The surface this nanobody covers is mostly one face of a helix, flanked by a second helix and by neighbouring strands and loops. It belongs to a DUF4936 domain-containing protein from Aquitalea, and the sequence here may be just one domain.

Target: MISDFALLQSLQTIEESQPMSCELYVYYKICPEQAPLLLPRLRQMQAGLSAHGVQASLLCRQDEAQQDGLHTWMEVYRQVSDARMFTRQLQQALCDCGLDQVLTARHAEWFVPVAGEERQSRRRE

Starting nanobody: QVQLVESGGGLVQAGGSLRLSCAASGATSGILAYTWFRQAPGKEREFVAAVLVSGGTTTYLPSVKGRFTISRDNAKNTVYLQMSSLKPEDTAVYYCGGVEDSPDNKYYYYEYWGQGTQVTVSS

Folding the sequences together gives this model.
């Protein structure tokens, strides 16, 4: 059985663990012929951003329709604690990798965790 | 496997020129593009230039465009970076990279990197 002091500290920890992190999803169309020129730059850009505690990955939509011959790539950034600062860091990283004038139709959407039913019951206060 | 070995780095005065080489060996027939990156002390790696094997399309970091030229010698499997009008801010370790198509998945690429060659531009 947890003591009353340990229980109170646990409740304080739960109260302080606000969902401060968010996720950014950035997607765009890639010409497959251009992909080998872009991939090393995108990976280096994400490696630099990951050094700031952000978890980054690069995805490609599987089995995409072939009417336009383009592929959809998606950059995923998780555990972003400051969305405005990260947006500035991302823009600077695009410029440093020479991508800001090449990837012109980037679609960006921010997400936050949906409060789970179990977590809602523990978010007293 | 593919191995990439850079050479041609060194010390050069500002305004000078230098040519870097990247010799590719091994199973290189699958390489789709070659790239140059650089990393200065305390900074992140920075894209410099790239070239597609098919068609020879090139692209450059804006700050080096007009000063640096990437080229290939198809017969020697060697990629060059001709650098001119060098500035102290060009001081970095320069890395050669290669992008290979995955034989098993059209959405996957393999990337190869050399160990780098130091370029130092003095005032």

Numbering runs sequentially along each chain, without an antibody numbering scheme. Every structure is computed, and every statement about binding comes from a prediction of the interface, not a measurement. Each mutant is made from the running best, initially the starting nanobody, and its mutations carry forward only if it takes over that role.

## Mutant 1: positions 32 and 107

Binder Leu32 to Ile, in CDR1, comes with Tyr107 to His, in CDR3. Leu32 rests on target Pro36, while Tyr107 lies against target Cys60, Gln62 and His71 and hydrogen-bonds to the backbone of Asp63.

In terms of predicted binding, the pair is a step backward from the running best. The mutant cannot be placed reliably on the target, and either mutation could be responsible.

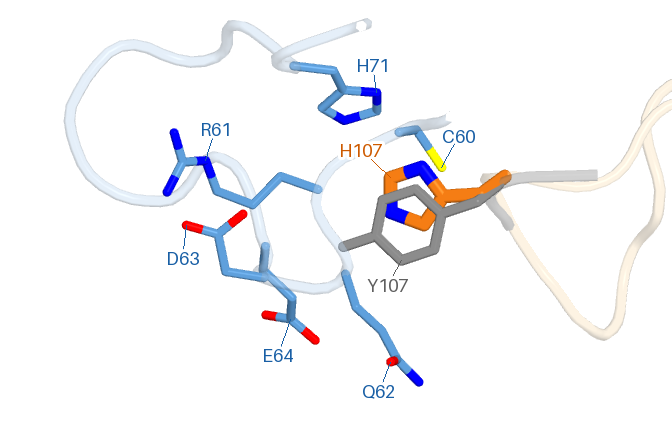
Tyr107 to His near target Cys60, Gln62, Asp63 and His71, with the old side chain gray, the new one orange and target residues blue. The close-ups each come from a single predicted structure, whose polar contacts are dashed; the description keeps to bonds found in a majority of the models.

## Mutant 2: position 107

Binder Tyr107 to Gly removes the side chain lying against target Cys60, Gln62 and His71.

Following this mutation, the complex shows severely impaired binding in the prediction. No dependable binding arrangement emerges. Glycine loses the ring's broad surface and adds flexibility, and both may hurt.

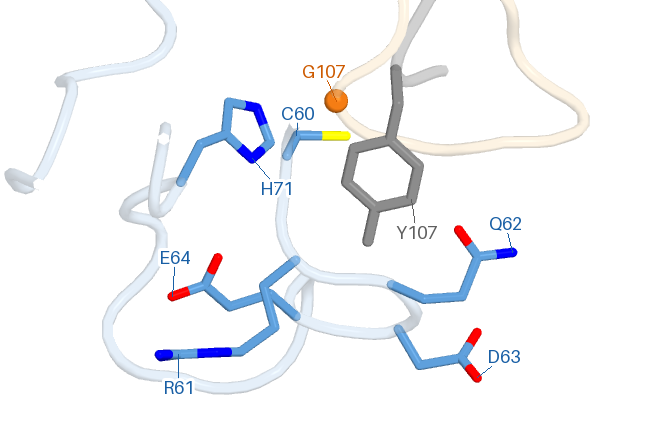
Tyr107 to Gly near target Cys60, Gln62, Asp63 and His71.

## Mutant 3: position 52

Binder Leu52 to Val shortens a CDR2 side chain that contacts target Pro36 and Leu37.

The variant's predicted grip loosens sharply, and its position on the target is uncertain. Valine is still hydrophobic, but it branches right beside the backbone and may not reach the helix as leucine does.

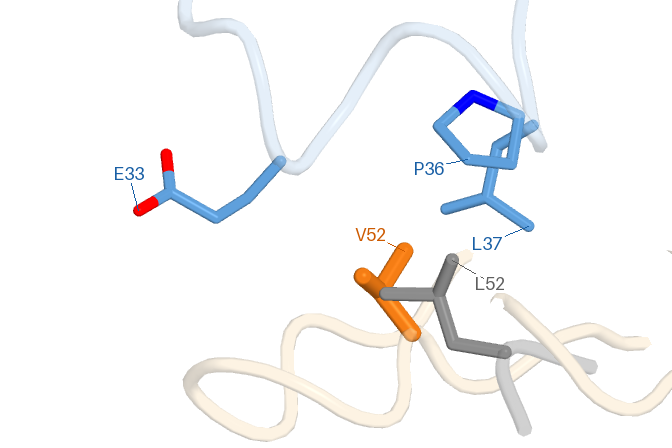
Leu52 to Val beside target Glu33, Pro36 and Leu37.

## Mutant 4: position 50

Binder Ala50 to Ser adds a hydroxyl to a CDR2 residue that only grazes target Leu37.

For predicted binding, this is a large step backward, with no trustworthy model of the complex. A polar group may be costly beside a hydrophobic patch, though so faint a contact hardly explains the size of the loss.

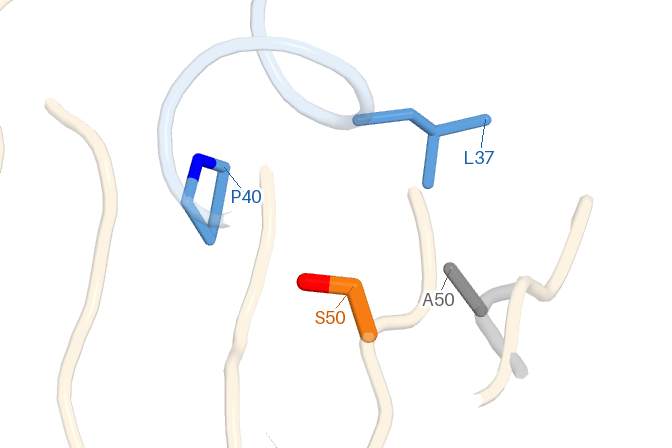
Ala50 to Ser near target Leu37 and Pro40.

## Mutant 5: position 106

Binder Lys106 to Asn changes a CDR3 residue that has no consistent contact with the target.

After the mutation, the modelled complex shows impaired binding, and its geometry is uncertain. The contacts offer no explanation; the lost positive charge or an altered loop shape might matter.

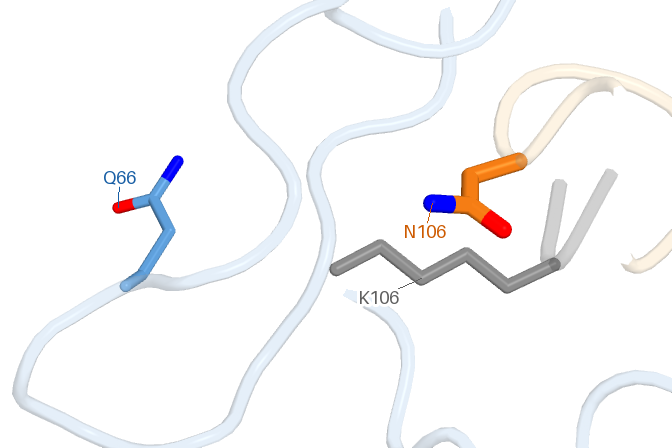
Lys106 to Asn near target Gln66.

## Mutant 6: positions 51 and 52

Binder Val51 to Ile comes with Leu52 to Met. Val51 brushes target Leu37, and Leu52 sits against target Pro36 and Leu37.

The computed grip neither tightens nor loosens appreciably, so the running best stays. Both new residues keep the old contacts. Methionine, long and unbranched, plausibly supplies the reach that valine lacks at 52.

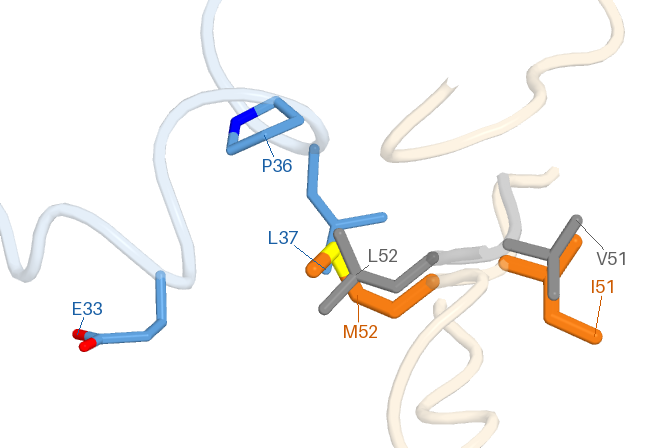
Leu52 to Met and Val51 to Ile beside target Glu33, Pro36 and Leu37.

## Mutant 7: position 32

Binder Leu32 to Gly removes the CDR1 side chain resting on target Pro36.

In terms of predicted binding, this is an improvement, and the mutant becomes the running best. Gly32 only skims Pro36, and binder Leu52 leaves that proline. However, binder Ala33 now meets target Leu37, binder Ser54 hydrogen-bonds to target Glu33, and binder Arg45 forms a backbone hydrogen bond with target Gln44. Less bulk, or more backbone freedom, probably lets the nanobody settle differently along the helix.

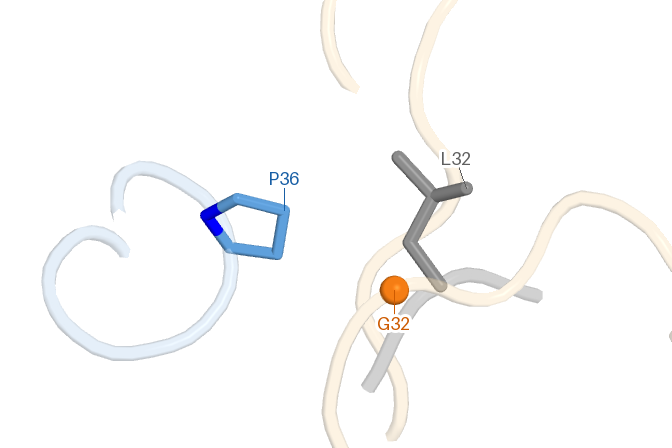
Leu32 to Gly beside target Pro36.

## Mutant 8: positions 101 and 102

Binder Asp101 to Arg comes with Ser102 to Asp, both in CDR3. Asp101 grazes target Pro36, and Ser102 has no regular partner.

With these mutations, the complex shows greatly improved predicted binding, and both join Gly32 in the running best. Arg101 lightly touches target Pro32 and His71, while Asp102 still has no partner. Binder Tyr107 firms up against target His71 and binder Tyr109 gains target Pro36, although binder Ala33 loses target Leu37. The pair may seat CDR3 better, but their contributions cannot be separated.

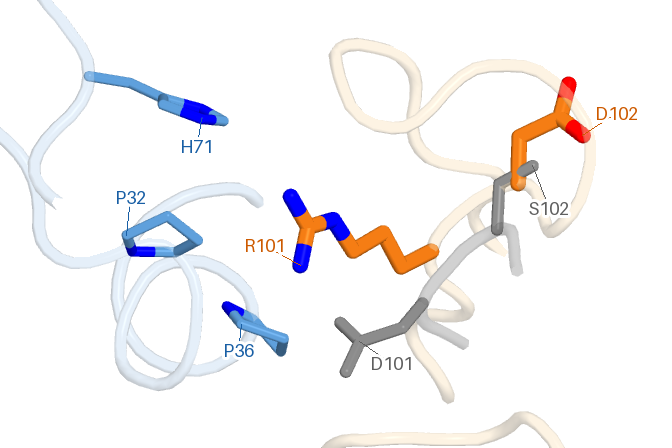
Asp101 to Arg and Ser102 to Asp near target Pro32, Pro36 and His71.

## Mutant 9: position 108

Binder Tyr108 to Lys replaces a CDR3 ring that makes no lasting contact with the target.

The predicted grip tightens, and Lys108 is carried into the running best. The lysine makes no lasting contact either, so any benefit is presumably indirect, through loop shape or overall charge.

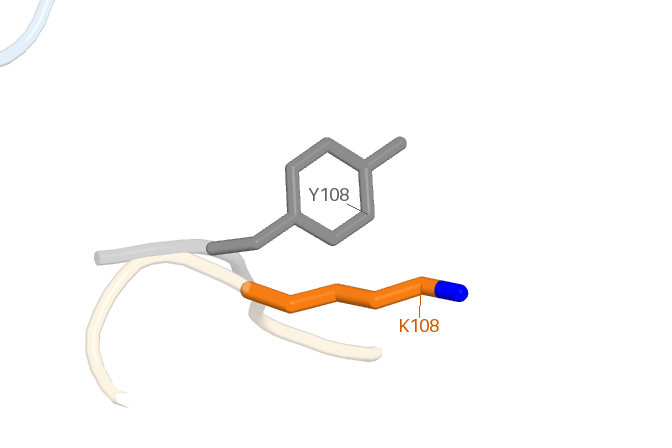
Tyr108 to Lys, with no target residue close enough to be drawn.

## Mutant 10: position 109

Binder Tyr109 to Ala removes a ring nestled among target Ala35, Pro36, Leu39 and Trp73.

For computed binding, this is a major step backward. Ala109 merely brushes target Arg43. Binder Arg101, Tyr107 and Trp113 lose target Pro32, His71 and Pro40 respectively, and new contacts, including those of binder Asn105 with target Cys60 and His71, do not compensate. The tyrosine likely fills a hydrophobic hollow and steadies the surrounding loop.

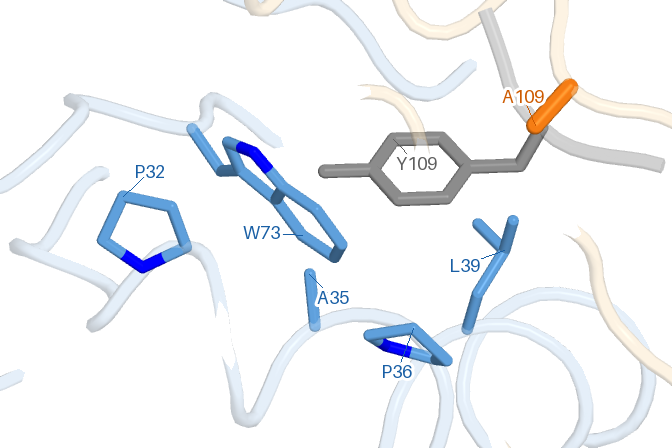
Tyr109 to Ala near target Ala35, Pro36, Leu39 and Trp73.

## Mutant 11: position 52

Binder Leu52 to Ile reshapes a side chain that now lies against target Gln34 and Leu37.

Following the mutation, the complex shows impaired binding in the model. Ile52 keeps both partners, and binder Arg45 adds close contact with target Gln44, so the contacts do not explain the loss. Isoleucine and valine both branch next to the backbone, a shape that may fit poorly here.

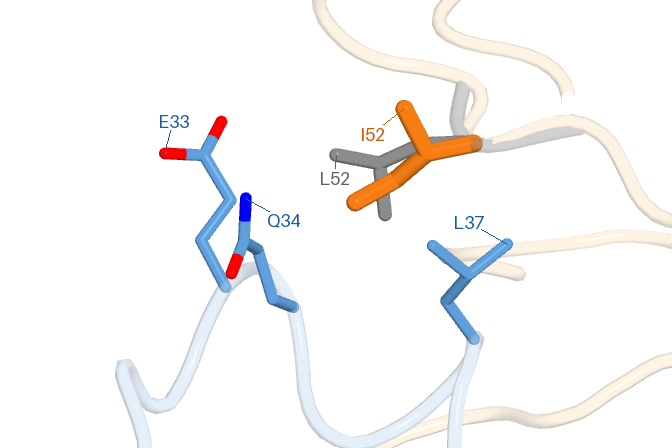
Leu52 to Ile beside target Glu33, Gln34 and Leu37.

## Mutant 12: positions 52 and 107

Binder Leu52 to Phe comes with Tyr107 to Val. Leu52 touches target Gln34 and Leu37; Tyr107 covers target Cys60, Gln62 and His71.

The expected grip loosens greatly. Phe52 keeps Leu37 but trades Gln34 for target Glu33. Val107 keeps Cys60 and picks up target Glu64, losing Gln62 and His71. The missing tyrosine is a reasonable suspect, given the glycine result, but phenylalanine may contribute.

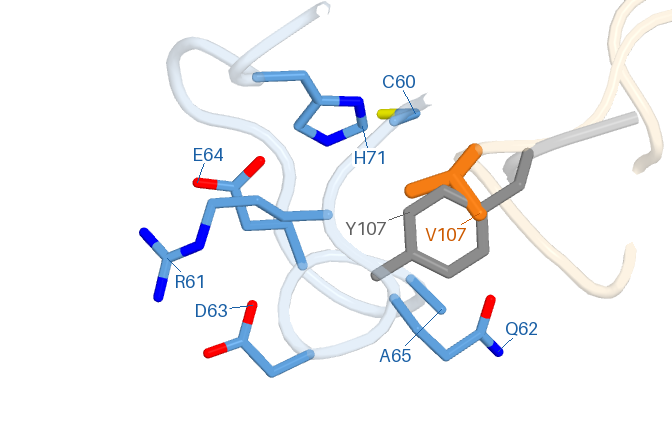
Tyr107 to Val near target Cys60, Gln62, Glu64 and His71.

## Mutant 13: positions 59 and 111

Binder Thr59 to Trp, in CDR2, comes with Glu111 to Phe, in CDR3. Thr59 contacts target Leu37 and hydrogen-bonds to target Arg41; Glu111 forms a salt bridge with target Arg43.

In terms of predicted binding, the pair falls far behind the running best. Trp59 touches target Leu37 and Val102, and Phe111 touches target Leu39, Pro40 and Arg43, but both polar links vanish. Binder Leu52 also loses Leu37, and binder Tyr107 loses target His71. The added hydrophobic surface apparently cannot repay these losses, though neither mutation is tested alone.

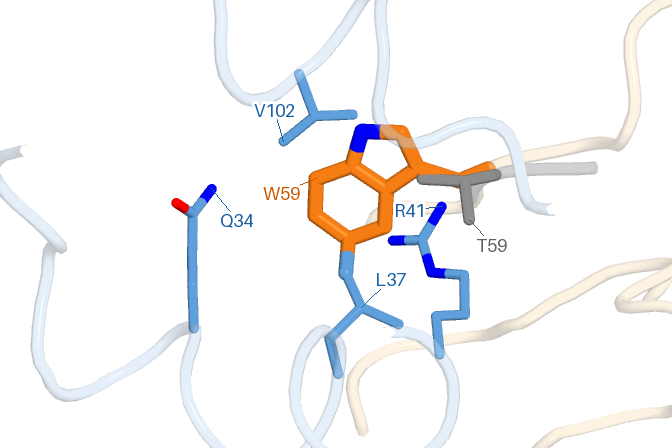
Thr59 to Trp near target Gln34, Leu37, Arg41 and Val102.

## Mutant 14: positions 33 and 51

Binder Ala33 to Pro, in CDR1, comes with Val51 to Thr. Ala33 sits against target Pro36, and Val51 grazes target Leu37.

With this pair, the complex shows badly impaired predicted binding, and no reliable placement is found. Proline restricts the backbone and could distort CDR1, but the threonine cannot be ruled out.

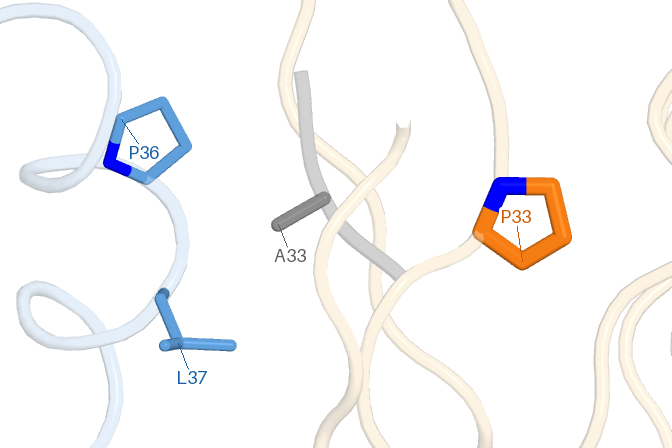
Ala33 to Pro near target Pro36 and Leu37, with the variant laid onto the earlier design's pose.

## Mutant 15: position 99

Binder Val99 to Leu enlarges a CDR3 residue set against target Pro36 and Pro40.

The modelled grip loosens markedly. Leu99 keeps both prolines and adds target Leu39, but binder Tyr109 loses Pro36, and binder Arg101 and Leu52 lose target Pro32 and Gln34 respectively. The longer side chain may prop its neighbours away from the helix.

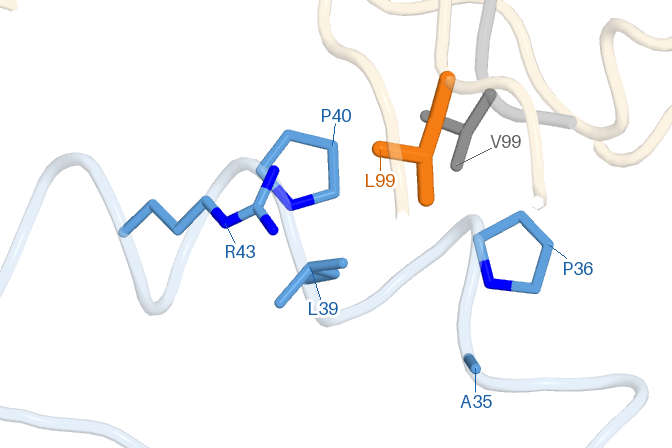
Val99 to Leu near target Pro36, Leu39 and Pro40.

## Mutant 16: position 107

Binder Tyr107 to Leu puts an aliphatic side chain in place of the ring against target Cys60, Gln62 and His71.

For predicted binding, this is a steep step backward, and the way the chains meet is left uncertain. Hydrophobic bulk alone seems insufficient; tyrosine's flat shape, length or hydroxyl may be needed.

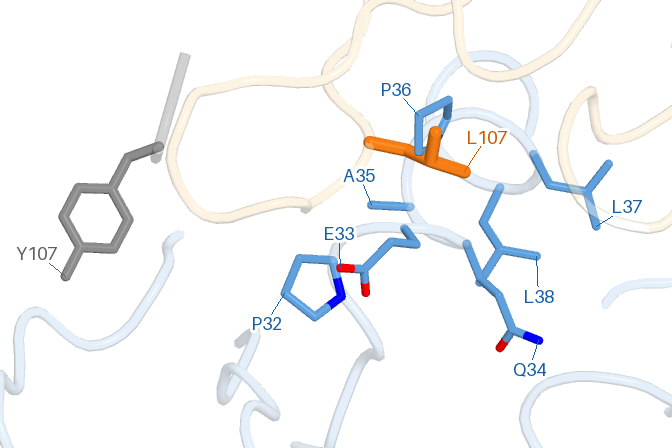
Tyr107 to Leu with target residues Pro32 through Leu38, the variant laid onto the earlier design's pose.

## Mutant 17: positions 32 and 111

Binder Gly32 to Glu comes with Glu111 to Asp. Gly32 skims target Pro36, and Glu111 pairs with target Arg43.

Following these mutations, the complex shows strongly impaired computed binding. Glu32 presses against Pro36 and Asp111 keeps the salt bridge. Binder Leu52 shifts from target Gln34 back to Pro36, while binder Phe37 and Arg101 lose target Arg41 and Pro32 respectively. Renewed bulk at 32 may undo glycine's benefit, or the shorter acid may pull the binder out of position.

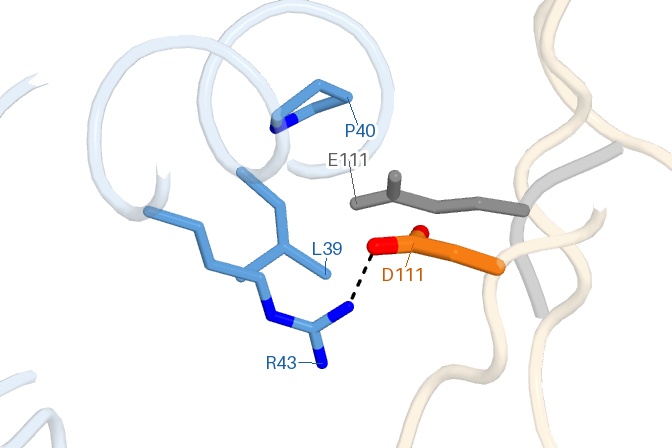
Glu111 to Asp near target Leu39, Pro40 and Arg43.

## Mutant 18: position 51

Binder Val51 to Glu puts a charge at a position that only brushes target Leu37.

The predicted grip is essentially neither tighter nor looser, and the running best stays. Glu51 keeps the same faint contact, suggesting that this side chain matters little at the interface.

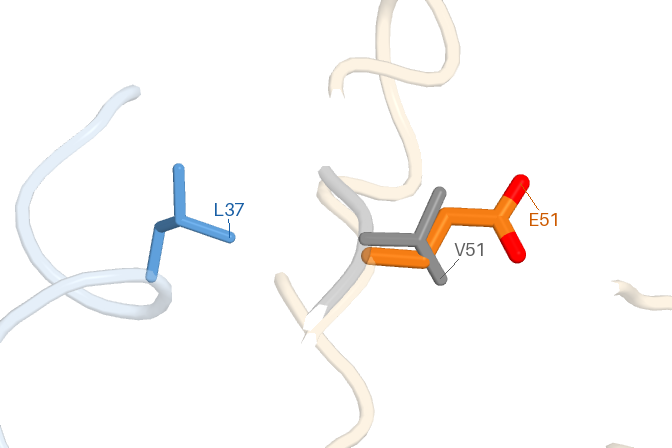
Val51 to Glu near target Leu37.

## What this target wants

The overall best is mutant 9, carrying Leu32 to Gly, Asp101 to Arg, Ser102 to Asp and Tyr108 to Lys. Its interface is modelled with confidence, and it is predicted to bind far better than the starting nanobody.

Final nanobody: QVQLVESGGGLVQAGGSLRLSCAASGATSGIGAYTWFRQAPGKEREFVAAVLVSGGTTTYLPSVKGRFTISRDNAKNTVYLQMSSLKPEDTAVYYCGGVERDPDNKYKYYEYWGQGTQVTVSS

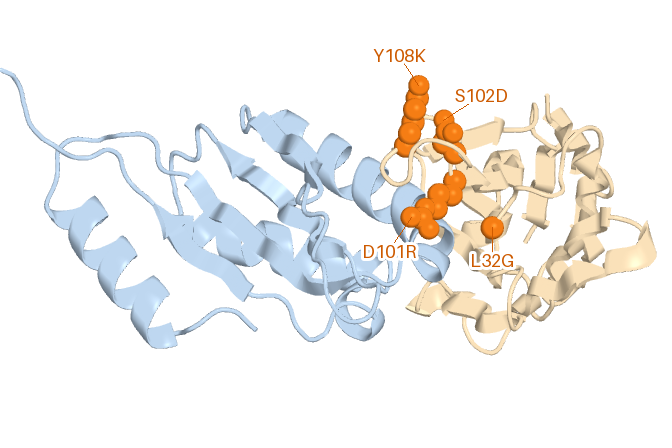
The final complex, with the target pale blue, the binder pale orange and side chains that differ from the start as orange spheres.

The predictions favor a close hydrophobic fit around target Pro36, Leu37 and Pro40: small binder residues at 33 and 50, valine at 99, and leucine, or perhaps methionine, at 52. Binder framework residues extend the interface, with Phe37 against target Pro40, Arg41 and Gln44, Phe47 against target Arg41 and Cys97, and Trp113 against target Pro40.

They also favor keeping binder Tyr107 against target Cys60, Gln62 and His71, and binder Tyr109 against target Ala35, Pro36, Leu39 and Trp73. The polar links from binder Thr59 to target Arg41 and binder Glu111 to target Arg43 look worth preserving, though they are only tested in paired mutations.

The predicted gains come from the edges: binder Gly32, Arg101 with Asp102, and Lys108. Binder Lys106, which ends up against target His71, is best retained, while position 51 appears tolerant. The changes to avoid are replacing either contacting tyrosine, branching next to the backbone at 52, a hydroxyl at 50 and extra length at 99.